# Minibinder design against an actinomycete arginase family protein

The binder covered a surface made mostly of loops on its target, an arginase family protein from Actinomycetes. This surface included an acidic stretch near the N-terminus, a serine- and threonine-rich loop with exposed backbone, and a neighboring patch of aromatic and aliphatic side chains.

Target sequence: MPFHQDERLPDGALPLPGDAVTPDLPDGDLWRRLNALYDDVAGEVARRIDAGERPTVVSGDCLMALPVLAGAQRAGADPSVIWFDAHGDAHTPASSTSGYVGGMALRFALGEAPRALGLDLRPLPEERVTLVDARDLDPAEAEYLASAAIRRTTVAEAAAPEGPVVLHVDLDVIDAGELPGLLFPVSGGPSRDEVVAAVRRVLDSGQVVAFDVACPWHPGQDNDNRARLLAEITG

Starting binder, 80 residues: MSLEREDEELRRAREAFEEFLRRYLRERGLDPDDVRILIFRSISRSGYRAYAKTPDDYIVRGELKRDGTFRVRIDPLYVE

This is the structural model for those sequences.
Amino acid sequence: MPFHQDERLPDGALPLPGDAVTPDLPDGDLWRRLNALYDDVAGEVARRIDAGERPTVVSGDCLMALPVLAGAQRAGADPSVIWFDAHGDAHTPASSTSGYVGGMALRFALGEAPRALGLDLRPLPEERVTLVDARDLDPAEAEYLASAAIRRTTVAEAAAPEGPVVLHVDLDVIDAGELPGLLFPVSGGPSRDEVVAAVRRVLDSGQVVAFDVACPWHPGQDNDNRARLLAEITG
Amino acid sequence: MSLEREDEELRRAREAFEEFLRRYLRERGLDPDDVRILIFRSISRSGYRAYAKTPDDYIVRGELKRDGTFRVRIDPLYVE
Repeated sequence: MPFHQDERLPDGALPLPGDAVTPDLPDGDLWRRLNALYDDVAGEVARRIDAGERPTVVSGDCLMALPVLAGAQRAGADPSVIWFDAHGDAHTPASSTSGYVGGMALRFALGEAPRALGLDLRPLPEERVTLVDARDLDPAEAEYLASAAIRRTTVAEAAAPEGPVVLHVDLDVIDAGELPGLLFPVSGGPSRDEVVAAVRRVLDSGQVVAFDVACPWHPGQDNDNRARLLAEITG
Repeated sequence: MSLEREDEELRRAREAFEEFLRRYLRERGLDPDDVRILIFRSISRSGYRAYAKTPDDYIVRGELKRDGTFRVRIDPLYVE
């Protein structure tokens, strides 16, 4: 899905399969456009899971985890989520100073989504979330996570929780020095190879029912490395 | 080219968007104070994208195009 929120990315910004069909979004506000996109993604995810596949969705932001979770739920899974990110994505509309909804994705999965987001997603309990890395937290996020039942771990220690799992990987978890052109780069992180090994370890558990990869990067930066990275993670 | 030059281009874009946004909010009877702007080079189009939240919990999505044109959209975080 070549989108960052409701905005279509330029051709070639993501190394996607050549025959992928993507929706045209209706005119309207953010929520009307996201509701159309996310209903389409959730339906496709559910259909592929029902067919015995493990769908993999590649996109430009972490909000895509929401329709992937909803699709897994629609297919009859009661999944937990393991969430790789350099950030927390743990703002609410109240705690956010910028209003950037991409920084709220995890809290939306926990039931803090605006009512205007019409996606039929059953909120996950905090105990069903494993947050991996999250080294760059704003004070409000750190305060929330300090008391939440969300499980915290490192890339080195990451493992699939028991039961069906949705795997979410924001590629900005990779140290910014190894993946140029990230929208929100964070230095001092795990290497590319460490992240790939951890993601492959979770996939190899056999518990992942759906997988989404967020690529929050500017187009036209080191496309060969990006394509190899995605092939290694998803292959 | 130095990282300070890129930072300075972003700073100028932020200041331009802030000035435009203050006028836009005042015209609509909204308070322009305490609006924090997250700005970055656009990933979908040329130019800059900016995000802000109003005191009434609307998100502001701004675009400063390469040709100097401003566009602003305001969307509610809550519908009720």

All structures were computed, and the effect of each replacement was deduced from a model's assessment of the interface rather than measured. Each candidate was made from, and compared with, the best design so far, called the template.

1. E9L/K53R left predicted affinity about the same, and the starting design remained the template. Binder position 9, in the first helix, had no stable contact with the target as either residue. In the second strand, K53 had hydrogen-bonded to the backbone of target P93, A94 and S96. Arginine kept only the P93 bond among these, while its own backbone paired with that of target S98, so losses and gains may have balanced.

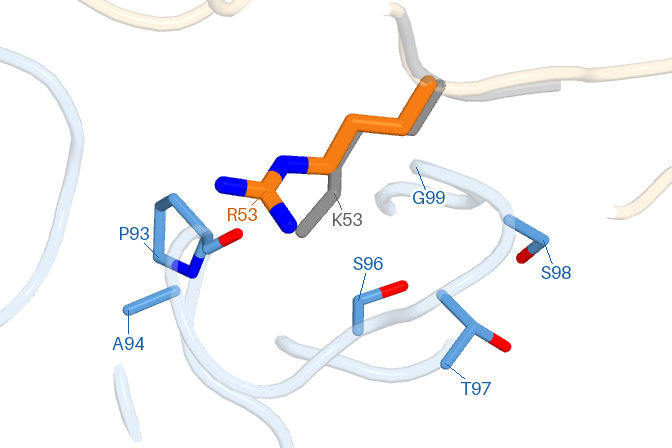
K53R is shown near target P93, A94 and S96 to G99, with the old side chain gray, the new one orange and target residues blue. These views use one predicted model apiece and draw its polar contacts as dashes; some don't hold up in repeat predictions, and the text doesn't count them.

2. With Y48I, predicted affinity rose sharply, and this candidate became the template. Neither tyrosine nor isoleucine at this second-strand position made lasting contact with the target. Elsewhere, binder I43 gained packing against target P216 and W217, and binder Y78 formed a backbone hydrogen bond with target R115. The replacement may have acted indirectly, adjusting the binder's fold so that its loops sat better.

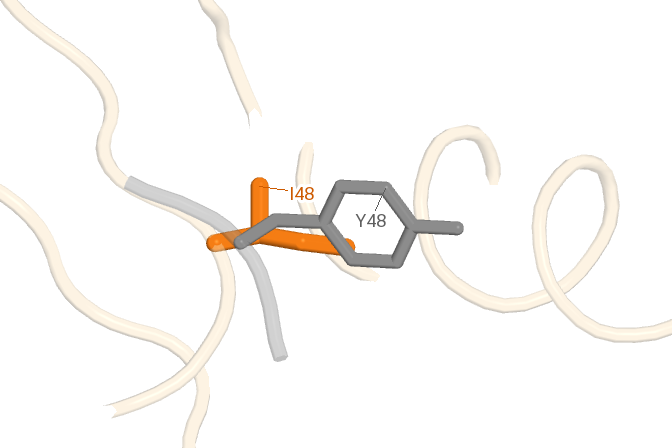
Y48I is shown with no target residue close enough to be drawn.

3. S44Y/E80Q was strongly disfavored by the calculation. Binder loop residue S44 had lain against target E7 and hydrogen-bonded to it, whereas tyrosine turned to target H4 and made a backbone bond to H218. Its neighbor I43 lost target P216 and W217, suggesting that the large ring displaced the loop. At the binder's C-terminus, Q80 only grazed target R115, losing the backbone bond made by E80, so either replacement could have contributed.

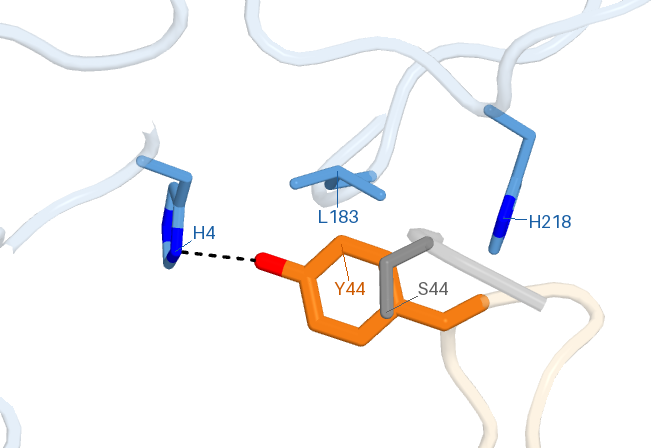
S44Y is shown with target H4, L183 and H218, with the old binder laid onto the new pose.

4. Predicted affinity fell steeply with R36F/K53R. In a binder loop, F36 kept the old contact with target T97 and added S98, while R53 retained the hydrogen-bond partners of lysine. The losses lay elsewhere: binder A52 no longer paired with the backbone of target S98, and binder P76 stopped packing against target W31. The new side chains may have shifted how the sheet met the target, but their effects were not separable here.

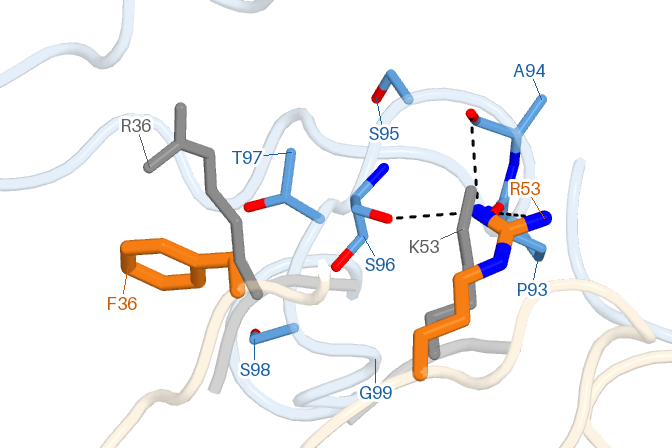
K53R and R36F are shown beside the target loop from P93 to G99.

5. L38S/I43T made the design much less likely to bind, by the model. L38, in the binder's first strand, had rested against target S98, Y100 and F184, while serine merely brushed S98. In the following loop, T43 kept target L183, W217 and H218 but gave up H4, L9 and P216. Both replacements put smaller, polar groups on a largely nonpolar surface, and the reduced burial probably accounted for the decline.

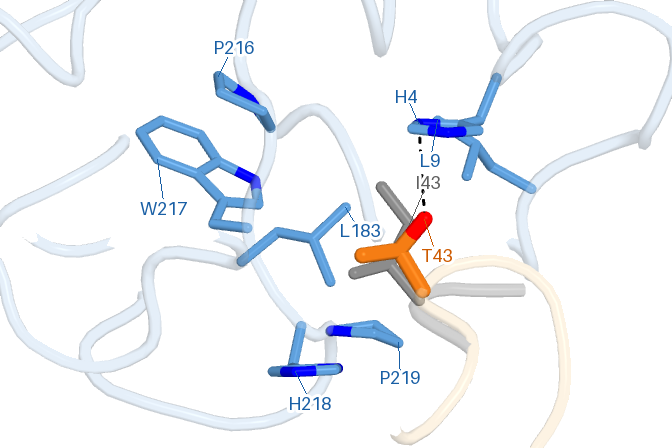
I43T is shown among target H4, L9, L183 and P216 to P219.

6. A52K/R61M caused a large decrease in predicted affinity. In the template, binder A52 paired with the backbone of target S98, and R61, in the third strand, formed a salt bridge with target D6 and lay against L30. The model could not place this candidate reliably, so its contacts offered no explanation. Methionine cannot form a salt bridge and lysine needs more room than alanine, but neither cause was established.

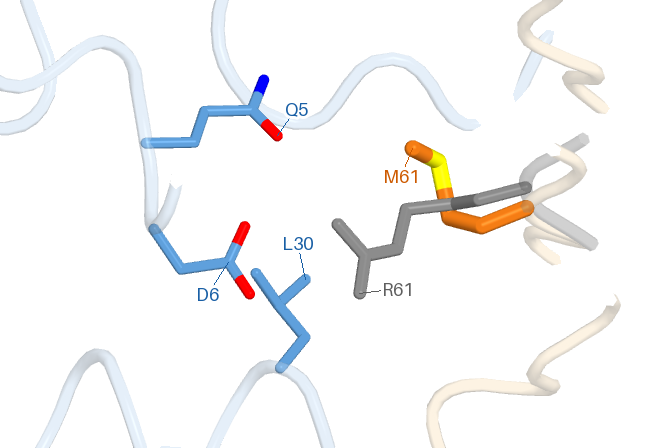
R61M is shown near target Q5, D6 and L30, with the variant laid onto the earlier design's pose.

7. K53R alone lowered predicted affinity markedly. Arginine still bonded to the backbone of target P93 and S96 but missed A94. Farther away, binder I43 and P76 lost their packing with target P216 and W31, and binder Y78 lost its bond to target R115. The broader guanidinium group may have fitted poorly in the arrangement that followed Y48I, which would explain why it was tolerated in candidate 1, although E9L was also present there.

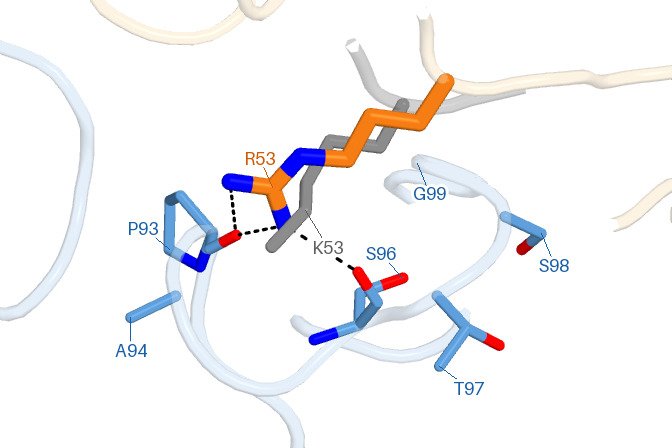
K53R is shown with target P93, A94 and S96 to G99.

8. The calculation favored S44V/R66E, and both replacements entered the template. Binder V44 stayed against target E7 without serine's hydrogen bond, so that bond appeared dispensable. A compact side chain may have suited this loop better than the tyrosine of candidate 3. Binder loop position 66 had no persistent target contact before or after, and I43 lost its contact with target P216. The contacts did not explain the gain or assign it to either replacement.

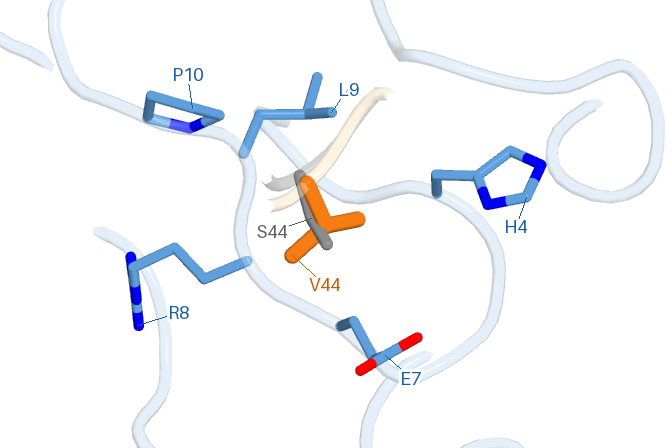
S44V is shown near target H4 and E7 to P10.

9. Predicted affinity increased with R61H/E63F, which was carried forward as the template. Both positions lay in the binder's third strand. H61 gave up arginine's contacts with target D6 and L30 and only skimmed E7, while position 63 had no settled target contact as either residue. Binder R73, in the fourth strand, now lay against target L30 and was also salt-bridged to D6, despite approaching the positive R33. It may have covered the former role of R61, though neither replacement was tested alone.

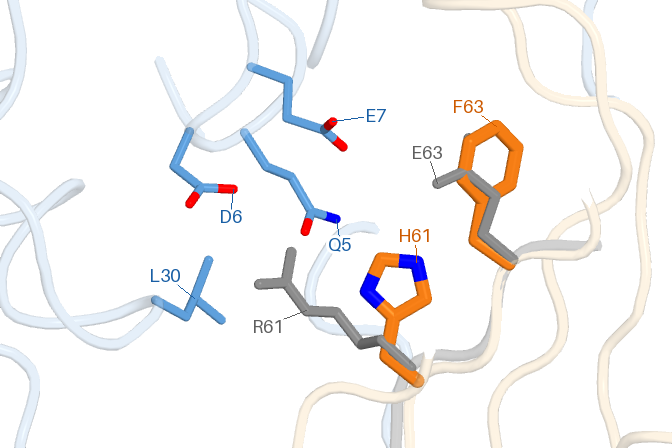
R61H and E63F are shown with target Q5, D6, E7 and L30.

10. K53V/L77P was disfavored by the calculation. Binder V53 lay against target T97 and S98 and paired with the T97 backbone, but had no amino group to bond with P93, A94 and S96. In the binder's last loop, L77 had fitted against target P93, M104 and P114, all of which proline lost. Binder R73 also left target D6 and L30. New contacts from binder Y78 to target W31, P93 and G99 apparently did not compensate.

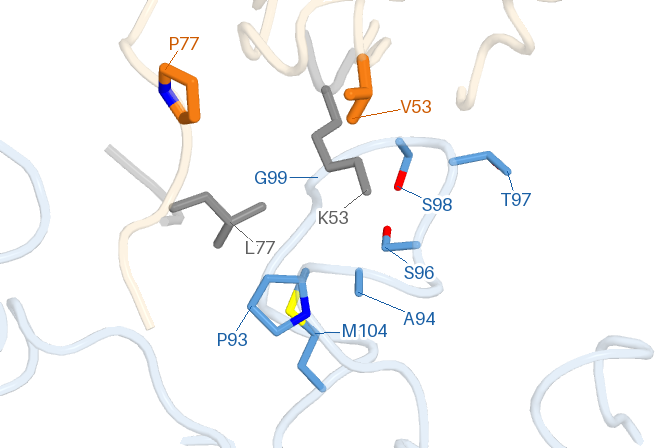
K53V and L77P are shown with target P93, A94, S96 to G99 and M104.

11. For S42Q/R73H, predicted affinity fell far below that of the template. Binder loop residue 42 exchanged a marginal contact with target H218 for a hydrogen bond to H4. H73, however, scarcely reached target D29 and lost both the D6 salt bridge and the L30 packing. With R61 already gone, a shorter, mostly neutral histidine probably left this acidic patch without a partner, although S42Q could also have played a part.

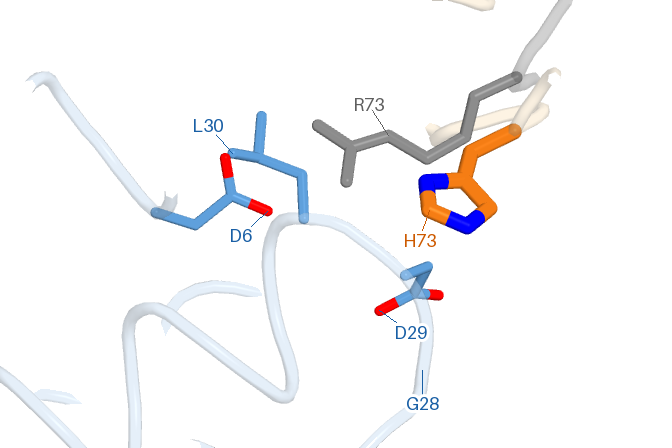
R73H is shown beside target D6, G28, D29 and L30.

12. By the model, R41G/I43E was far less likely to bind. In the binder's first strand, glycine retained little of arginine's contact with target H218. I43 had nestled among target H4, L9, L183, P216, W217 and H218, whereas glutamate held on to none of them, and binder V44 and R45 both lost target E7. The cost of burying a charge probably drove the loop away, perhaps helped by the flexibility of glycine.

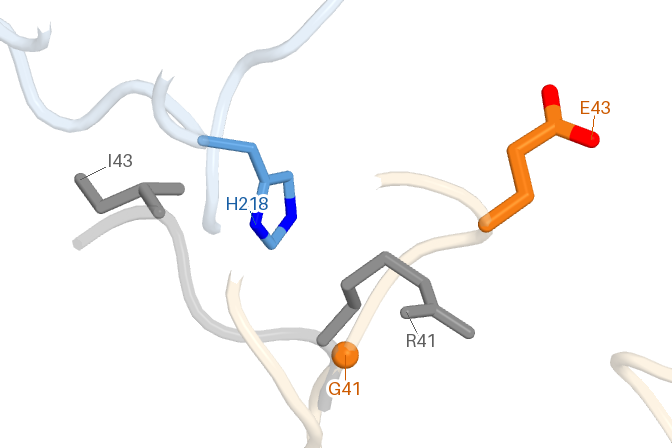
I43E and R41G are shown with target H218, with the old binder laid onto the new pose.

13. Y51Q decreased predicted affinity. In the binder's second strand, tyrosine had lain against target S98 and Y100. Glutamine still touched Y100 and added hydrogen bonds to the backbone of target S98 and G99, but binder A52 lost its pairing with S98, and binder R41 left target H218. The aromatic ring and the adjoining backbone bond seemed to be worth more than the new polar contacts.

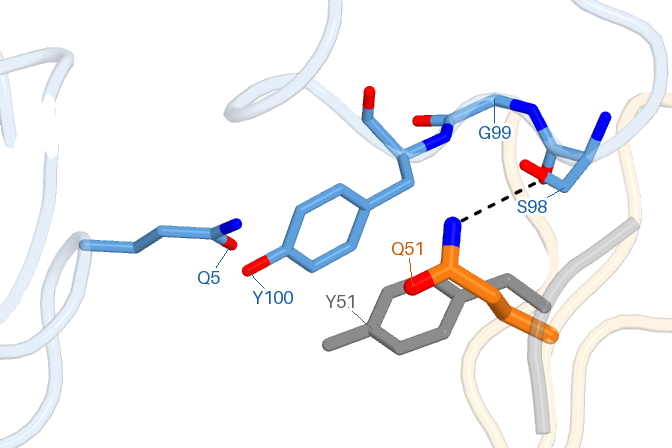
Y51Q is shown with target Q5, S98, G99 and Y100.

14. The calculation heavily disfavored A52P. Binder A52 had made a main-chain hydrogen bond with target S98, which proline hardly contacted, and the adjacent Y51 also lost its packing there. Proline has no amide hydrogen and tends to distort strands, so it probably disrupted the pairing between the binder's sheet and the target loop.

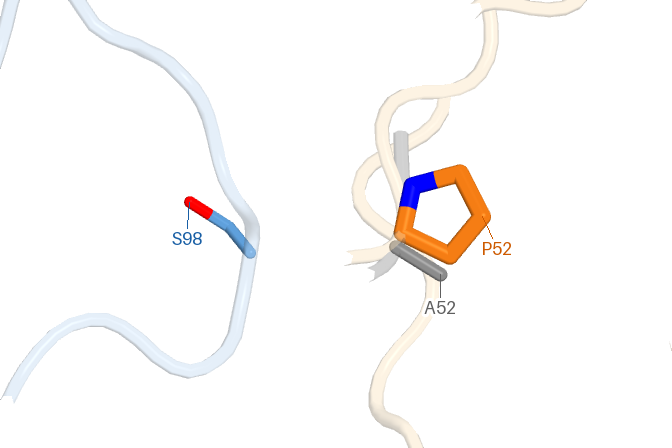
A52P is shown next to target S98.

15. R41N/Y78I made little difference to predicted affinity, and the template was kept. Binder N41 had only glancing contact with target L183 and H218, where arginine had rested on H218. In the last loop, I78 preserved tyrosine's backbone bond to target R115. The salt bridge from binder R45 to target E7 also disappeared, suggesting that neither it nor the R41 packing was essential.

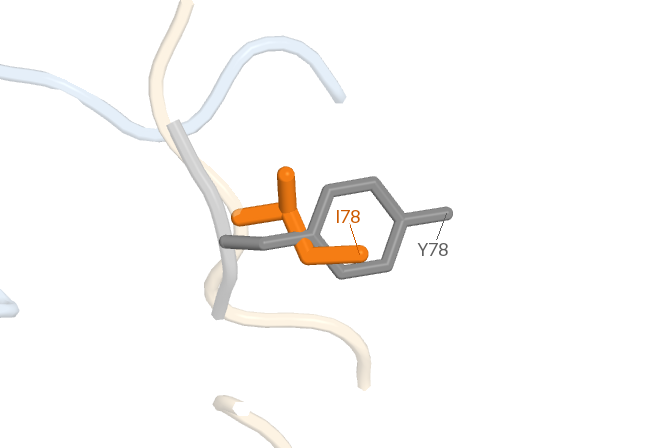
Y78I is shown without target residues, none being near enough to draw.

16. With Y78I alone, predicted affinity was essentially unchanged, and the replacement was not carried forward. The bond to target R115 persisted, as expected of an interaction between backbones. Binder I59 gained contact with target G99, while binder L77 lost target P114. Taken with candidate 15, this suggested that both Y78I and R41N were close to neutral.

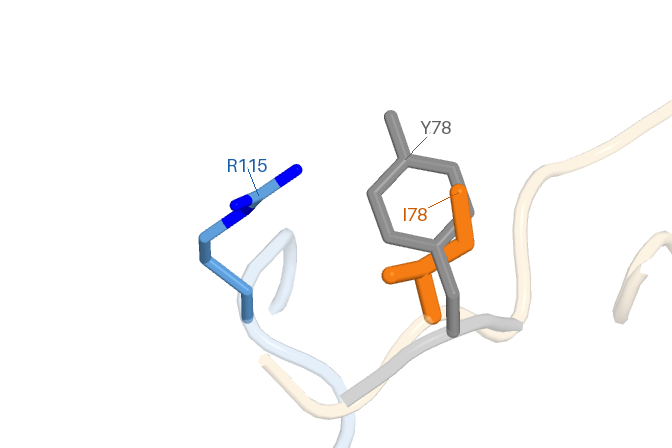
Y78I is shown beside target R115.

The best design overall was candidate 9, which carried S44V/Y48I/R61H/E63F/R66E relative to the start. Its predicted affinity was far higher than that of the starting binder, and its interface was modelled with confidence.

Final binder: MSLEREDEELRRAREAFEEFLRRYLRERGLDPDDVRILIFRSIVRSGIRAYAKTPDDYIVHGFLKEDGTFRVRIDPLYVE

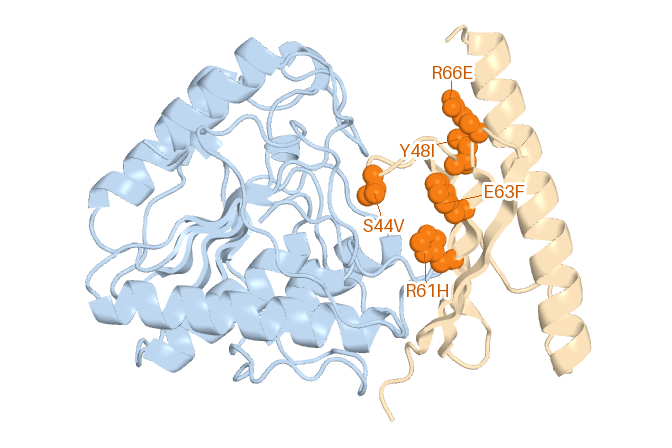
The whole final complex is shown with the target pale blue, the binder pale orange and the side chains that differ from the start as orange spheres.

Against this target, the predictions favored nonpolar packing next to hydrogen bonds with exposed backbone. Binder I43 filled the site lined by target L9, L183 and W217, while binder L38, F40 and the aromatic Y51 covered target Y100 and its surroundings. Binder L77 supplied a further hydrophobic contact at target P93, M104 and P114. Along the target loop from P93 to S98, the preferred residues were alanine at binder position 52, with its backbone free to pair, and lysine at 53. Target D6 and L30 appeared to need a binder arginine, supplied from position 61 or 73. The calculations also favored isoleucine at 48, outside the interface, and accepted a compact residue at 44, asparagine at 41 and isoleucine at 78.

Single replacements argued against proline at binder position 52, glutamine at 51 and, once I48 was present, arginine at 53. Less directly, because the changes came in pairs, the predictions favored avoiding polar or charged residues at 38 and 43, a bulky ring at 44, valine at 53, proline at 77, and any replacement that left target D6 without a positive partner.